# Reading a Nanobody Interface on Bacterial bS18

The nanobody in these notes covers a mixed surface on its target, the small ribosomal subunit protein bS18 from bacteria. One part is rich in acidic side chains, another is hydrophobic, and a few basic residues lie alongside. bS18 is a component of the small subunit of the bacterial ribosome. Every structure and binding effect below is computed, not measured, and any of them could be mistaken.

Target, bS18: MIKNCPFCQEKDLEINYQDTETLFRFTSGQAKIITPKRTGVCAKHQRQLAKAIKRARVMGLMPFIRK

Starting nanobody: QVQLVESGGGLVQAGGSLRLSCGASGTSITVLWTGWYRQASGKQRELVASITLDGRTKYADSVKGRFTISRDNAKNTVYLQMNSLKPEDTAVYYCKAIIMSDGRVNSYWGQGTQVTVSS

Co-folded model of the target and the binder:
Amino acid sequence: MIKNCPFCQEKDLEINYQDTETLFRFTSGQAKIITPKRTGVCAKHQRQLAKAIKRARVMGLMPFIRK
Amino acid sequence: QVQLVESGGGLVQAGGSLRLSCGASGTSITVLWTGWYRQASGKQRELVASITLDGRTKYADSVKGRFTISRDNAKNTVYLQMNSLKPEDTAVYYCKAIIMSDGRVNSYWGQGTQVTVSS
Repeated sequence: MIKNCPFCQEKDLEINYQDTETLFRFTSGQAKIITPKRTGVCAKHQRQLAKAIKRARVMGLMPFIRK
Repeated sequence: QVQLVESGGGLVQAGGSLRLSCGASGTSITVLWTGWYRQASGKQRELVASITLDGRTKYADSVKGRFTISRDNAKNTVYLQMNSLKPEDTAVYYCKAIIMSDGRVNSYWGQGTQVTVSS
């Protein structure tokens, strides 16, 4: 497991679907979610991140994947 | 490379004020989170204040109402305004930042700055 995951290190750095400024940083120019191998996010928090981004997309706060 | 540079520490009388700065430098960086920790001699390091990229702040109870954390996104700099200082605020203050650079997220610590509050 990735022990240096930023979300594991600091509870105040939370995953919130309404915080699109932070979530946007975890997406590419094509709006794909950046892989945990590149970001260093652990599997648990990557799942939470994906859920939050999906929710933000459904709510119209973030774009869906573009080609 | 990413660097954190702290400044603003020093000696001040009780009731006085100091402003600490934590500047982040590097190519194409985003500072996702910044926290100020302090460590008094013989004590564990404690988180005093933090601020997120979207501006949400949190404070330790011991400093609420006296300390204010803020950020200047244009300068990638976070400030800790410390008012009504008490001798028990004497400690080495460290900034920690969680920074995204080229898609990779890492944490960084400053070297620390001494704050001494005399009675």

Numbering simply counts along each chain and does not follow an antibody scheme.

On the target, the acidic part includes Glu10, Asp12, Glu14, Asp19 and Glu21. The hydrophobic part includes Pro6, Leu13 and Phe26, and the basic residues are Arg25 and Arg38. In the starting model, the binder's CDR2 faces mostly acid: Lys58 forms a salt bridge with Asp12, and Arg56 forms salt bridges with Glu14 and Asp19. Trp33 in CDR1 lies against Glu10, Asp12 and Leu13. CDR3 covers the hydrophobic part with Ile98, Met100 and Val105, and its Asp102 pairs with Arg38. This starting design is the first baseline.

## 1. Leucine 53 to threonine

The complex between the target and the leucine 53 to threonine variant is predicted to bind about as tightly as the baseline. Binder Leu53, in CDR2, rests against target Glu21. Thr53 is smaller and makes only slight contact with Asp19 and Thr22, while Leu32 of the binder loses its contact with Arg25. An aliphatic side chain beside an acid probably earns little, so trimming it costs little. The baseline stays as it was.

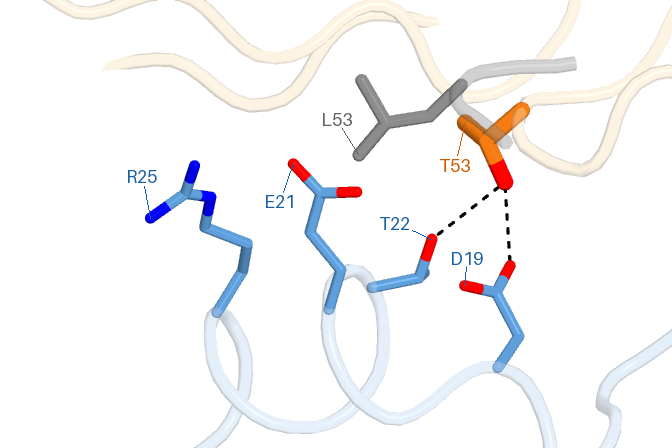
Leucine 53 to threonine, with the old side chain in gray, the new one in orange, and target residues Asp19, Glu21, Thr22 and Arg25 in blue. The close-ups each come from a single predicted structure, whose polar contacts are dashed; the text goes by what most predictions agree on, which may be fewer bonds.

## 2. Methionine 100 to glutamine, aspartate 102 to tyrosine, glycine 103 to glutamate

Looked at methionine 100 to glutamine, aspartate 102 to tyrosine and glycine 103 to glutamate today. Predicted call: together they do nothing much to binding. All three sit in CDR3. Met100 lies against target Arg25 and Phe26; Gln100 gives up Phe26 but hydrogen-bonds to Arg25. Asp102 loses its salt bridge with Arg38 on becoming tyrosine, which finds no steady partner, while Glu103 forms a new salt bridge with that same arginine. The acid has in effect moved one position along, which may be why the sum is level. The baseline is unchanged.

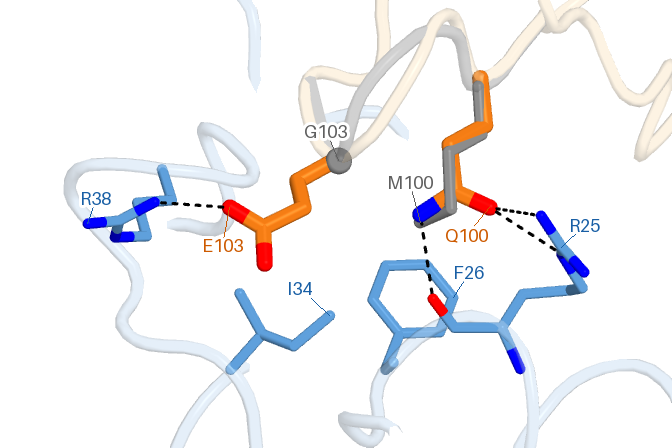
Methionine 100 to glutamine and glycine 103 to glutamate, shown with target residues Arg25, Phe26, Ile34 and Arg38.

## 3. Threonine 30 to arginine

Note: threonine 30 to arginine is expected to leave the strength of the complex about the same. Binder Thr30, in CDR1, hydrogen-bonds to target Arg25. Arg30 instead forms salt bridges with Asp19 and Glu21 and a hydrogen bond to Thr22, as its positive charge would suggest. The binder also shifts on the target, and Leu32 loses Arg25 and Phe26 while Leu53 loses Glu21. The new salt bridges are probably offset by those losses. The baseline keeps Thr30.

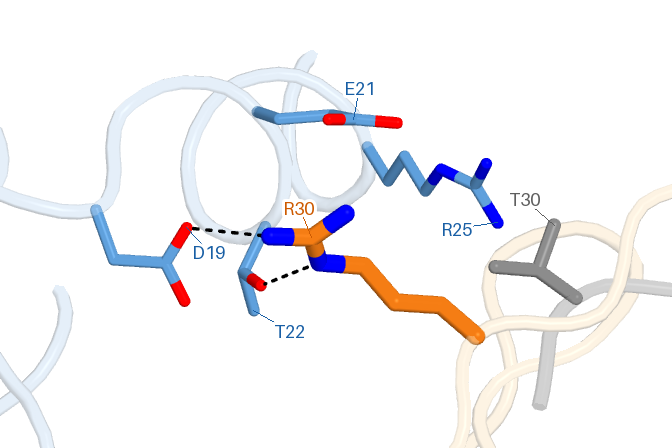
Threonine 30 to arginine, shown with target residues Asp19, Glu21, Thr22 and Arg25.

## 4. Arginine 56 to tyrosine

My guess, following the prediction, is that arginine 56 to tyrosine weakens binding severely. In the baseline, Arg56 of CDR2 forms salt bridges with target Glu14 and Asp19. Tyrosine carries no charge to answer either acid, which is the likely reason for the drop. The model finds no reliable placement for this variant, so its real contacts are unknown. Arg56 stays in the baseline.

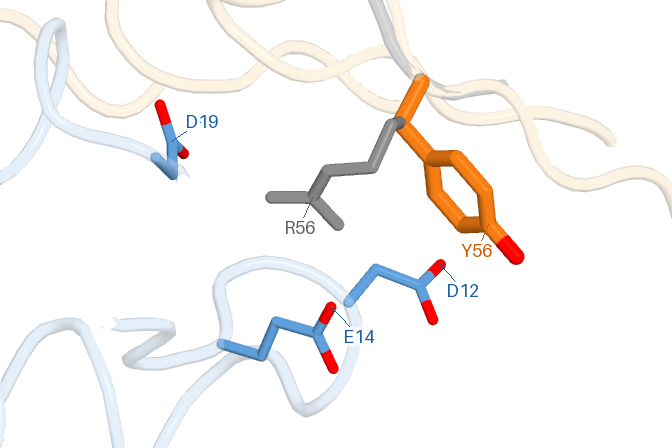
Arginine 56 to tyrosine, laid onto the earlier design's pose, with target residues Asp12, Glu14 and Asp19.

## 5. Arginine 104 to leucine

Should arginine 104 to leucine be adopted, the target is expected to be held about equally tightly. Arg104, in CDR3, only grazes target Lys37, Arg38 and Thr39 in this baseline. Leu104 lies more firmly against Arg38, but a hydrophobic side chain beside a charged one probably gains little. The swap is not carried forward.

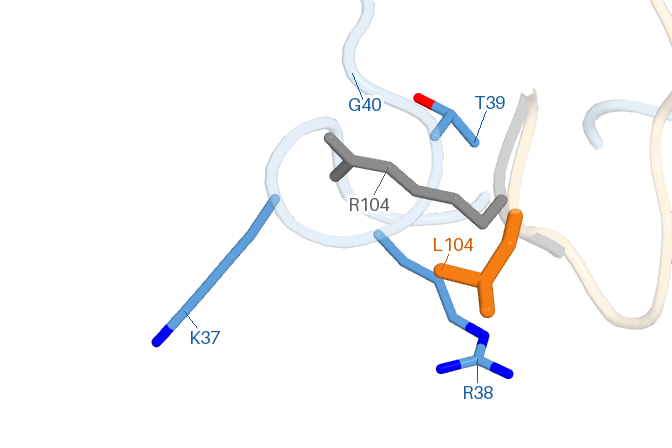
Arginine 104 to leucine, shown with target residues Lys37, Arg38, Thr39 and Gly40.

## 6. Lysine 58 to threonine

For this binder, lysine 58 to threonine is predicted to hinder binding severely. Lys58, in CDR2, forms a salt bridge with target Asp12 and lies against it. Threonine is shorter and uncharged, so it cannot replace that salt bridge, and this probably accounts for much of the loss. Here too the model gives no dependable pose, so nothing can be said about what Thr58 touches. The baseline keeps Lys58.

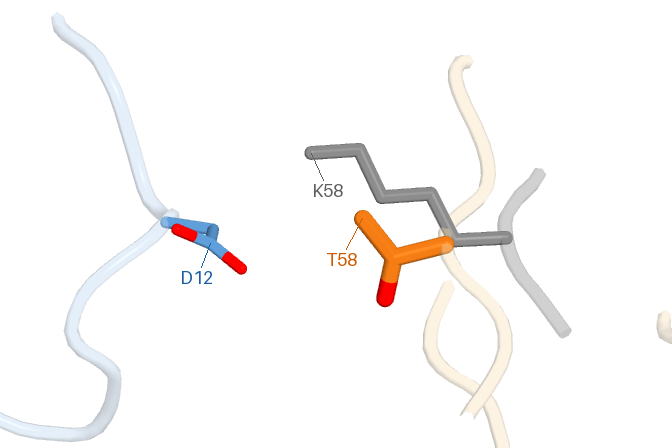
Lysine 58 to threonine, shown with target residue Asp12.

## 7. Leucine 53 to methionine

The complex between the target and the leucine 53 to methionine variant is predicted to bind about as tightly as the baseline. Met53 keeps the contact with target Glu21 and adds Thr22. One hydrophobic side chain replaces another, so the interface probably changes too little to matter. With threonine also level here, position 53 looks tolerant. The baseline keeps Leu53.

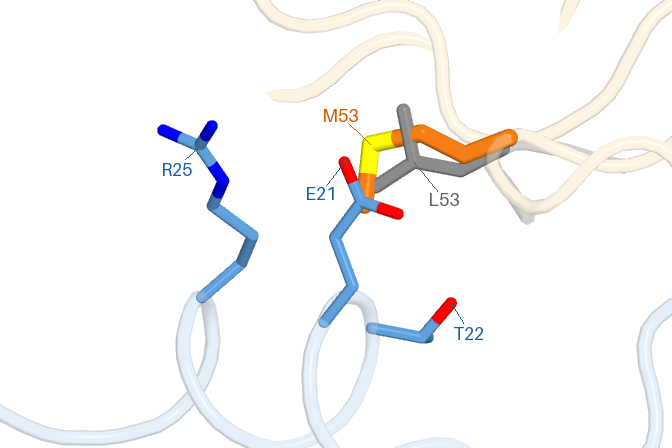
Leucine 53 to methionine, shown with target residues Glu21, Thr22 and Arg25.

## 8. Threonine 52 to leucine

Looked at threonine 52 to leucine today. Predicted call: it does nothing much to binding. Thr52, in CDR2, makes only slight contact with target Asp12. Leu52 turns to Leu13 instead, a sensible match of hydrophobic side chains, yet the added contact brings no predicted gain, and the contacts do not show why. Thr52 remains in the baseline.

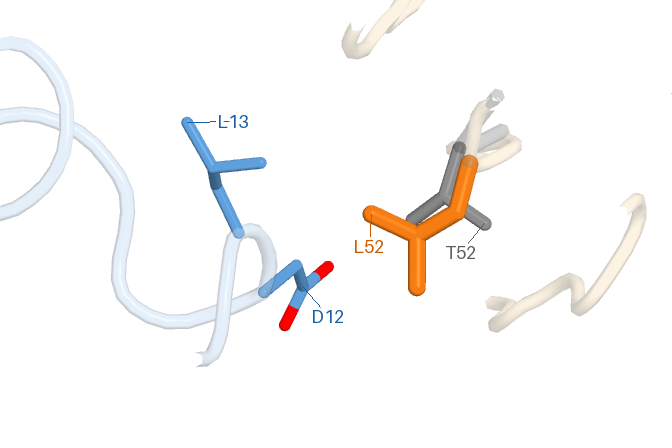
Threonine 52 to leucine, shown with target residues Asp12 and Leu13.

## 9. Threonine 30 to tyrosine

Note: threonine 30 to tyrosine is expected to strengthen the complex with the target. Tyr30 makes the same listed contacts as Thr30, a hydrogen bond to target Arg25 and packing against it. The visible difference is at binder Asp54, whose side chain now hydrogen-bonds to the backbone of Thr20, Glu21 and Thr22. Those bonds may contribute to the gain, though the model does not show how Tyr30 brings them about. This variant becomes the new baseline, carrying Tyr30.

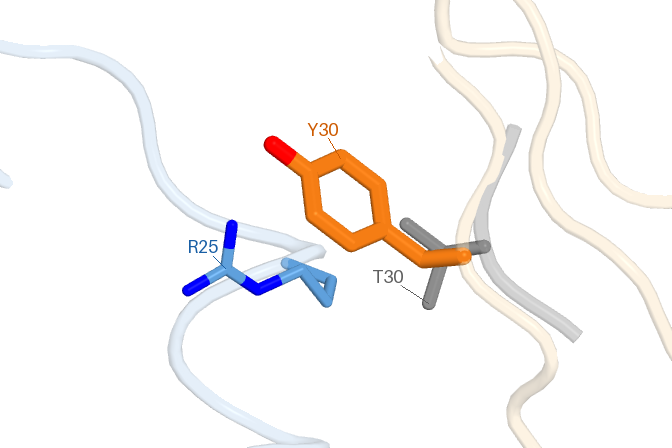
Threonine 30 to tyrosine, shown with target residue Arg25.

## 10. Arginine 56 to tyrosine, methionine 100 to tyrosine, glycine 103 to serine

My guess, following the prediction, is that arginine 56 to tyrosine, methionine 100 to tyrosine and glycine 103 to serine together weaken binding severely. The two CDR3 swaps look harmless on contacts: Tyr100 keeps target Arg25 and Phe26 and adds a hydrogen bond to the backbone of Arg25, while Ser103 hydrogen-bonds to Arg38. In CDR2, Tyr56 touches Gln18 and Asp19 but loses the salt bridge with Asp19. That lost charge pairing is the likeliest cause, since the same swap alone is also predicted to be very costly. The baseline stays with Tyr30 as its only change.

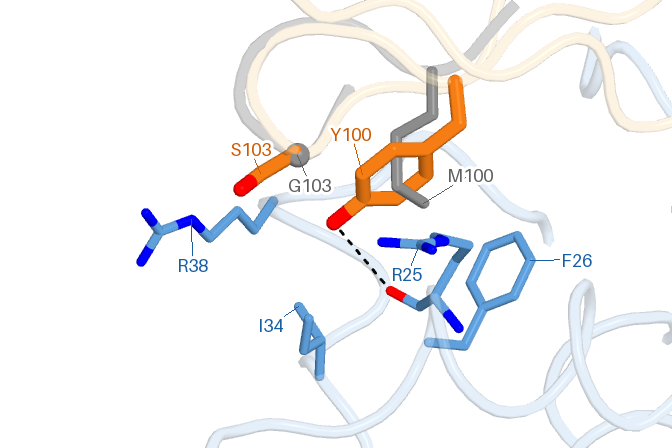
Methionine 100 to tyrosine and glycine 103 to serine, shown with target residues Arg25, Phe26, Ile34 and Arg38.

## 11. Aspartate 54 to arginine, glycine 103 to tyrosine, valine 105 to methionine

Should aspartate 54 to arginine, glycine 103 to tyrosine and valine 105 to methionine be adopted together, the target is predicted to be held more tightly. Arg54 gives up Asp54's hydrogen bonds to target residues 20 to 22 but lies against Asp19, replacing a like charge with an opposite one. In CDR3, Tyr103 covers Ser28, Ile34 and Arg38 of the target, where glycine barely reached. Met105 keeps Pro6 and Phe26 and adds Phe7. Better charge matching and wider CDR3 contact may both help, but the three swaps arrive together and their shares cannot be separated. All three join Tyr30 in the new baseline.

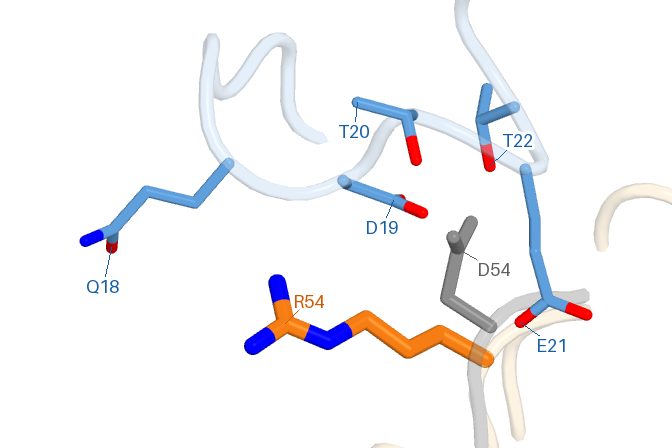
Aspartate 54 to arginine, shown with target residues Gln18, Asp19, Thr20, Glu21 and Thr22.

## 12. Isoleucine 98 to valine, arginine 104 to tyrosine, serine 107 to threonine

For this binder, isoleucine 98 to valine, arginine 104 to tyrosine and serine 107 to threonine are together predicted to hinder binding. All are in CDR3. Val98 keeps target Pro6 and Leu13 but loses Glu10, and Thr107 keeps the hydrogen bond to Gln9. In this baseline Arg104 hydrogen-bonds to the backbone of Lys37; Tyr104 does not, and only brushes Arg38 and Thr39. Binder Lys96 also loses its hydrogen bond to Gln9. The lost polar contacts may explain the drop, but this variant cannot say which swap is responsible. None is kept.

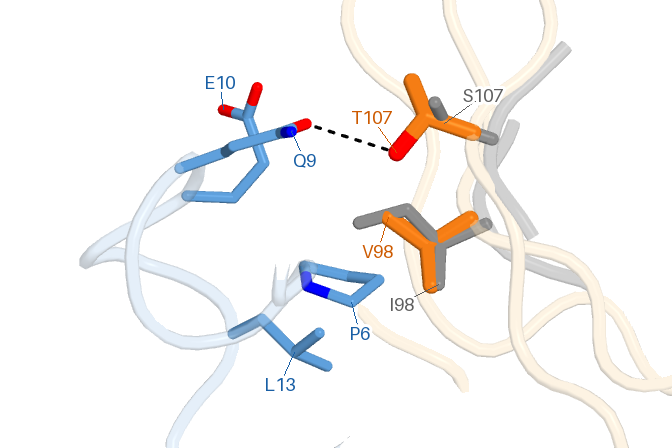
Isoleucine 98 to valine and serine 107 to threonine, shown with target residues Pro6, Gln9, Glu10 and Leu13.

## 13. Serine 50 to arginine

The complex between the target and the serine 50 to arginine variant is predicted to bind less tightly than the baseline. Ser50, in CDR2, hydrogen-bonds to target Asp12. Arg50 forms a salt bridge with it, which sounds like an upgrade. However, Lys58 already pairs with Asp12, and both Lys58 and Trp33 lose packing there, while Tyr30 loses its hydrogen bond to Arg25. The large new side chain probably disturbs neighbors that were already well placed. The baseline keeps Ser50.

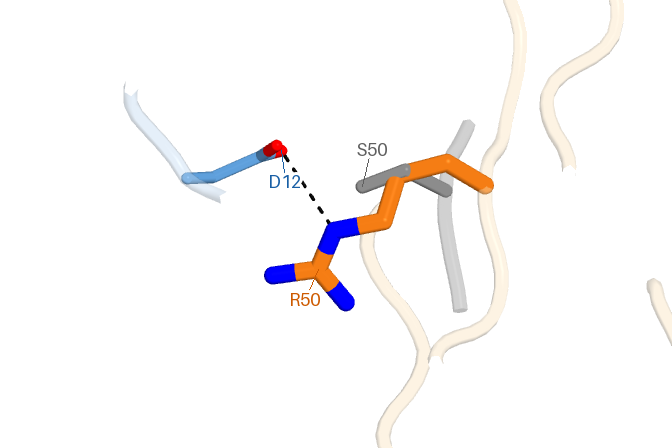
Serine 50 to arginine, shown with target residue Asp12.

## 14. Tyrosine 30 to threonine

Looked at tyrosine 30 to threonine today. Predicted call: it does nothing much to binding. This swap restores the starting residue in the current baseline. Thr30 keeps the hydrogen bond to target Arg25 and the packing against it, and binder Arg56 gains contact with Glu14. Tyrosine's earlier advantage came with hydrogen bonds from Asp54, which is now arginine, so that benefit may simply no longer be available. The baseline keeps Tyr30.

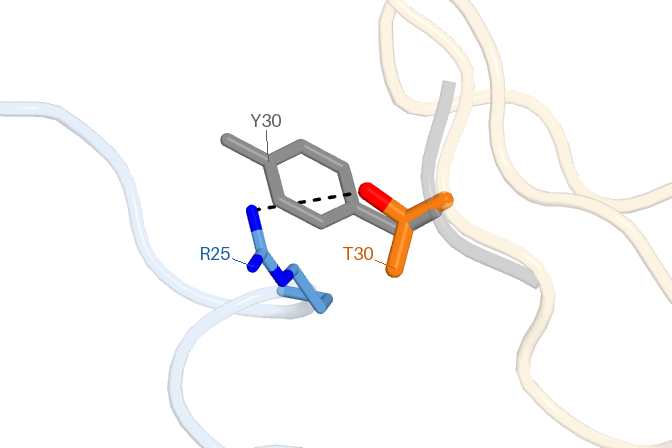
Tyrosine 30 to threonine, shown with target residue Arg25.

## 15. Arginine 104 to tyrosine

Note: arginine 104 to tyrosine is expected to weaken the complex with the target. Tested alone, the swap again loses the hydrogen bond to the backbone of target Lys37 and leaves slight contact with Arg38 and Thr39. That lost bond is the probable reason. It also fits the level result for leucine, tried when Arg104 had no such bond to lose. The baseline keeps Arg104.

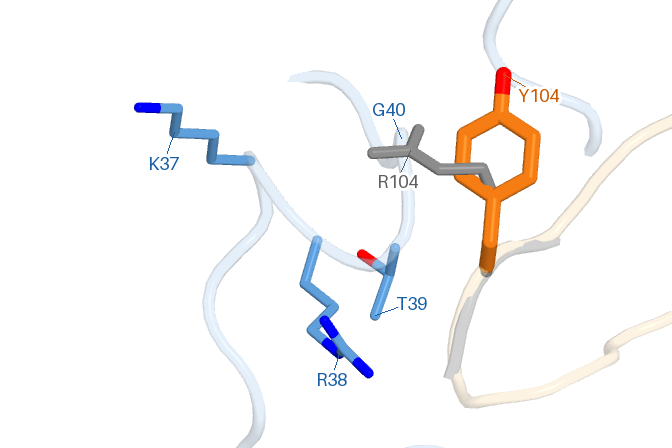
Arginine 104 to tyrosine, shown with target residues Lys37, Arg38, Thr39 and Gly40.

## 16. Tryptophan 33 to asparagine

My guess, following the prediction, is that tryptophan 33 to asparagine weakens binding severely. Trp33, in CDR1, lies against target Glu10, Asp12 and Leu13. Asparagine is much smaller and not aromatic, so it probably cannot cover the same area. The model offers no trustworthy pose, so the new contacts remain unknown. Trp33 stays in the baseline.

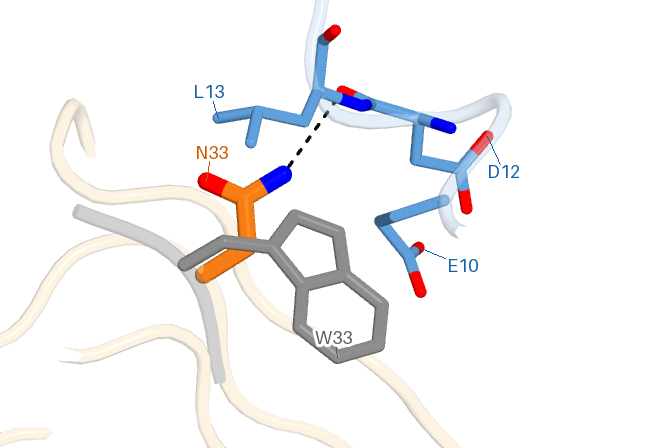
Tryptophan 33 to asparagine, shown with target residues Glu10, Asp12 and Leu13.

## 17. Methionine 105 to leucine

Should methionine 105 to leucine be adopted, the target is predicted to be held more tightly. Leu105, in CDR3, touches the same target residues as Met105: Pro6, Phe7 and Phe26. The backbone-to-backbone hydrogen bond with Thr39 also remains. Both side chains suit a hydrophobic patch, and the listed contacts do not explain why leucine does better. The new baseline carries Leu105 alongside Tyr30, Arg54 and Tyr103.

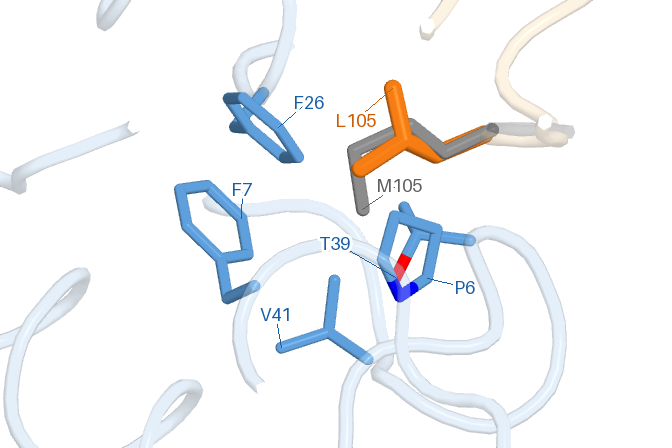
Methionine 105 to leucine, shown with target residues Pro6, Phe7, Phe26, Thr39 and Val41.

## 18. Arginine 54 to asparagine

For this binder, arginine 54 to asparagine is predicted to be roughly binding-neutral. Arg54, in CDR2, lies against target Gln18 and Asp19; Asn54 keeps only Asp19. Arg54 has no listed salt bridge to lose, and asparagine does not bring back a negative charge, which may be why little changes. The baseline keeps Arg54.

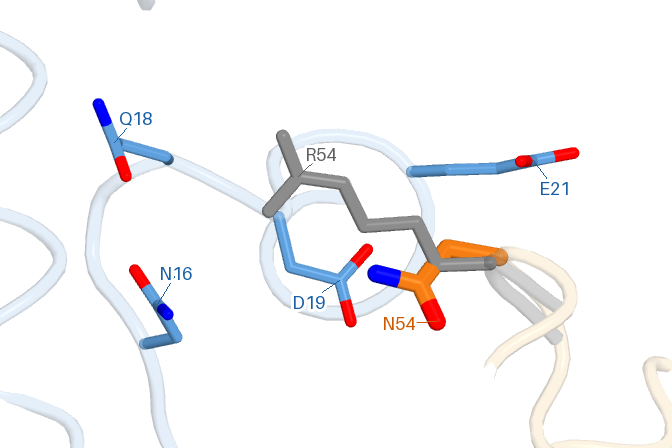
Arginine 54 to asparagine, shown with target residues Asn16, Gln18, Asp19 and Glu21.

## 19. Threonine 52 to asparagine

The complex between the target and the threonine 52 to asparagine variant is predicted to bind less tightly than the baseline. Asn52 gains a hydrogen bond to the backbone of target Asp12, and binder Leu32 gains contact with Leu13. Against that, Tyr30 loses its hydrogen bond to Arg25 and Leu53 loses Glu21. The new polar contact apparently does not repay the losses nearby. The baseline keeps Thr52.

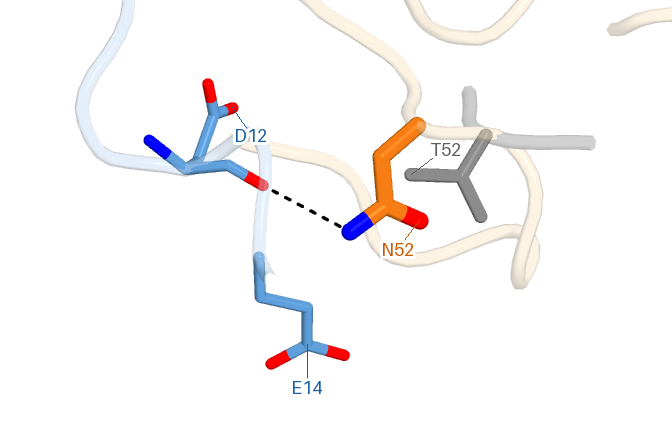
Threonine 52 to asparagine, shown with target residues Asp12 and Glu14.

## The design that results

The overall best is the baseline from variant 17. It differs from the start by threonine 30 to tyrosine, aspartate 54 to arginine, glycine 103 to tyrosine and valine 105 to leucine, and it is predicted to bind far better than the start.

Final nanobody: QVQLVESGGGLVQAGGSLRLSCGASGTSIYVLWTGWYRQASGKQRELVASITLRGRTKYADSVKGRFTISRDNAKNTVYLQMNSLKPEDTAVYYCKAIIMSDYRLNSYWGQGTQVTVSS

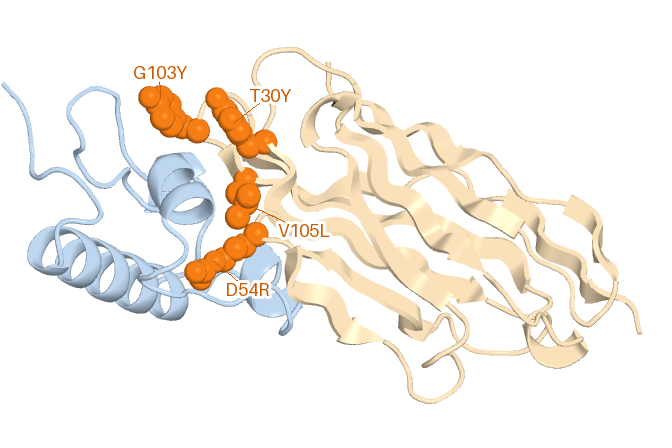
The whole final complex, with the target in pale blue, the binder in pale orange, and side chains that differ from the start as orange spheres.

## What this target wants from a binder

The predictions favor positive charge facing the acidic part of bS18. Arg56 and Lys58 of the binder matter most here: losing Arg56 is very costly alone and in combination, and so is the one swap tried at Lys58. Trp33 belongs with them, as a broad aromatic side chain over Glu10, Asp12 and Leu13.

More charge is not automatically better. Ser50 is best left small, since arginine there gains a salt bridge yet is predicted to weaken binding. Thr52 tolerates leucine but not asparagine. Leu53 accepts threonine or methionine, so it is a poor place to look for gains. At position 54, arginine and asparagine come out level; aspartate may be a liability near Asp19, but its removal was tested only alongside other swaps.

In CDR3, the predictions favor a hydrophobic residue at position 105 against Pro6, Phe7 and Phe26, with leucine ahead of methionine. Arg104 is worth keeping once it bonds to the backbone of Lys37. Tyr103 is promising over Ser28, Ile34 and Arg38, though its own share of the gain is unknown. Positions 98, 100, 102 and 107 changed only in groups, so they support no separate rule.

Position 30 carries the broadest lesson. Tyrosine helps in the starting design, yet threonine does as well once the surroundings change. A swap's value depends on its neighbors, so it pays to retest old choices in each new baseline.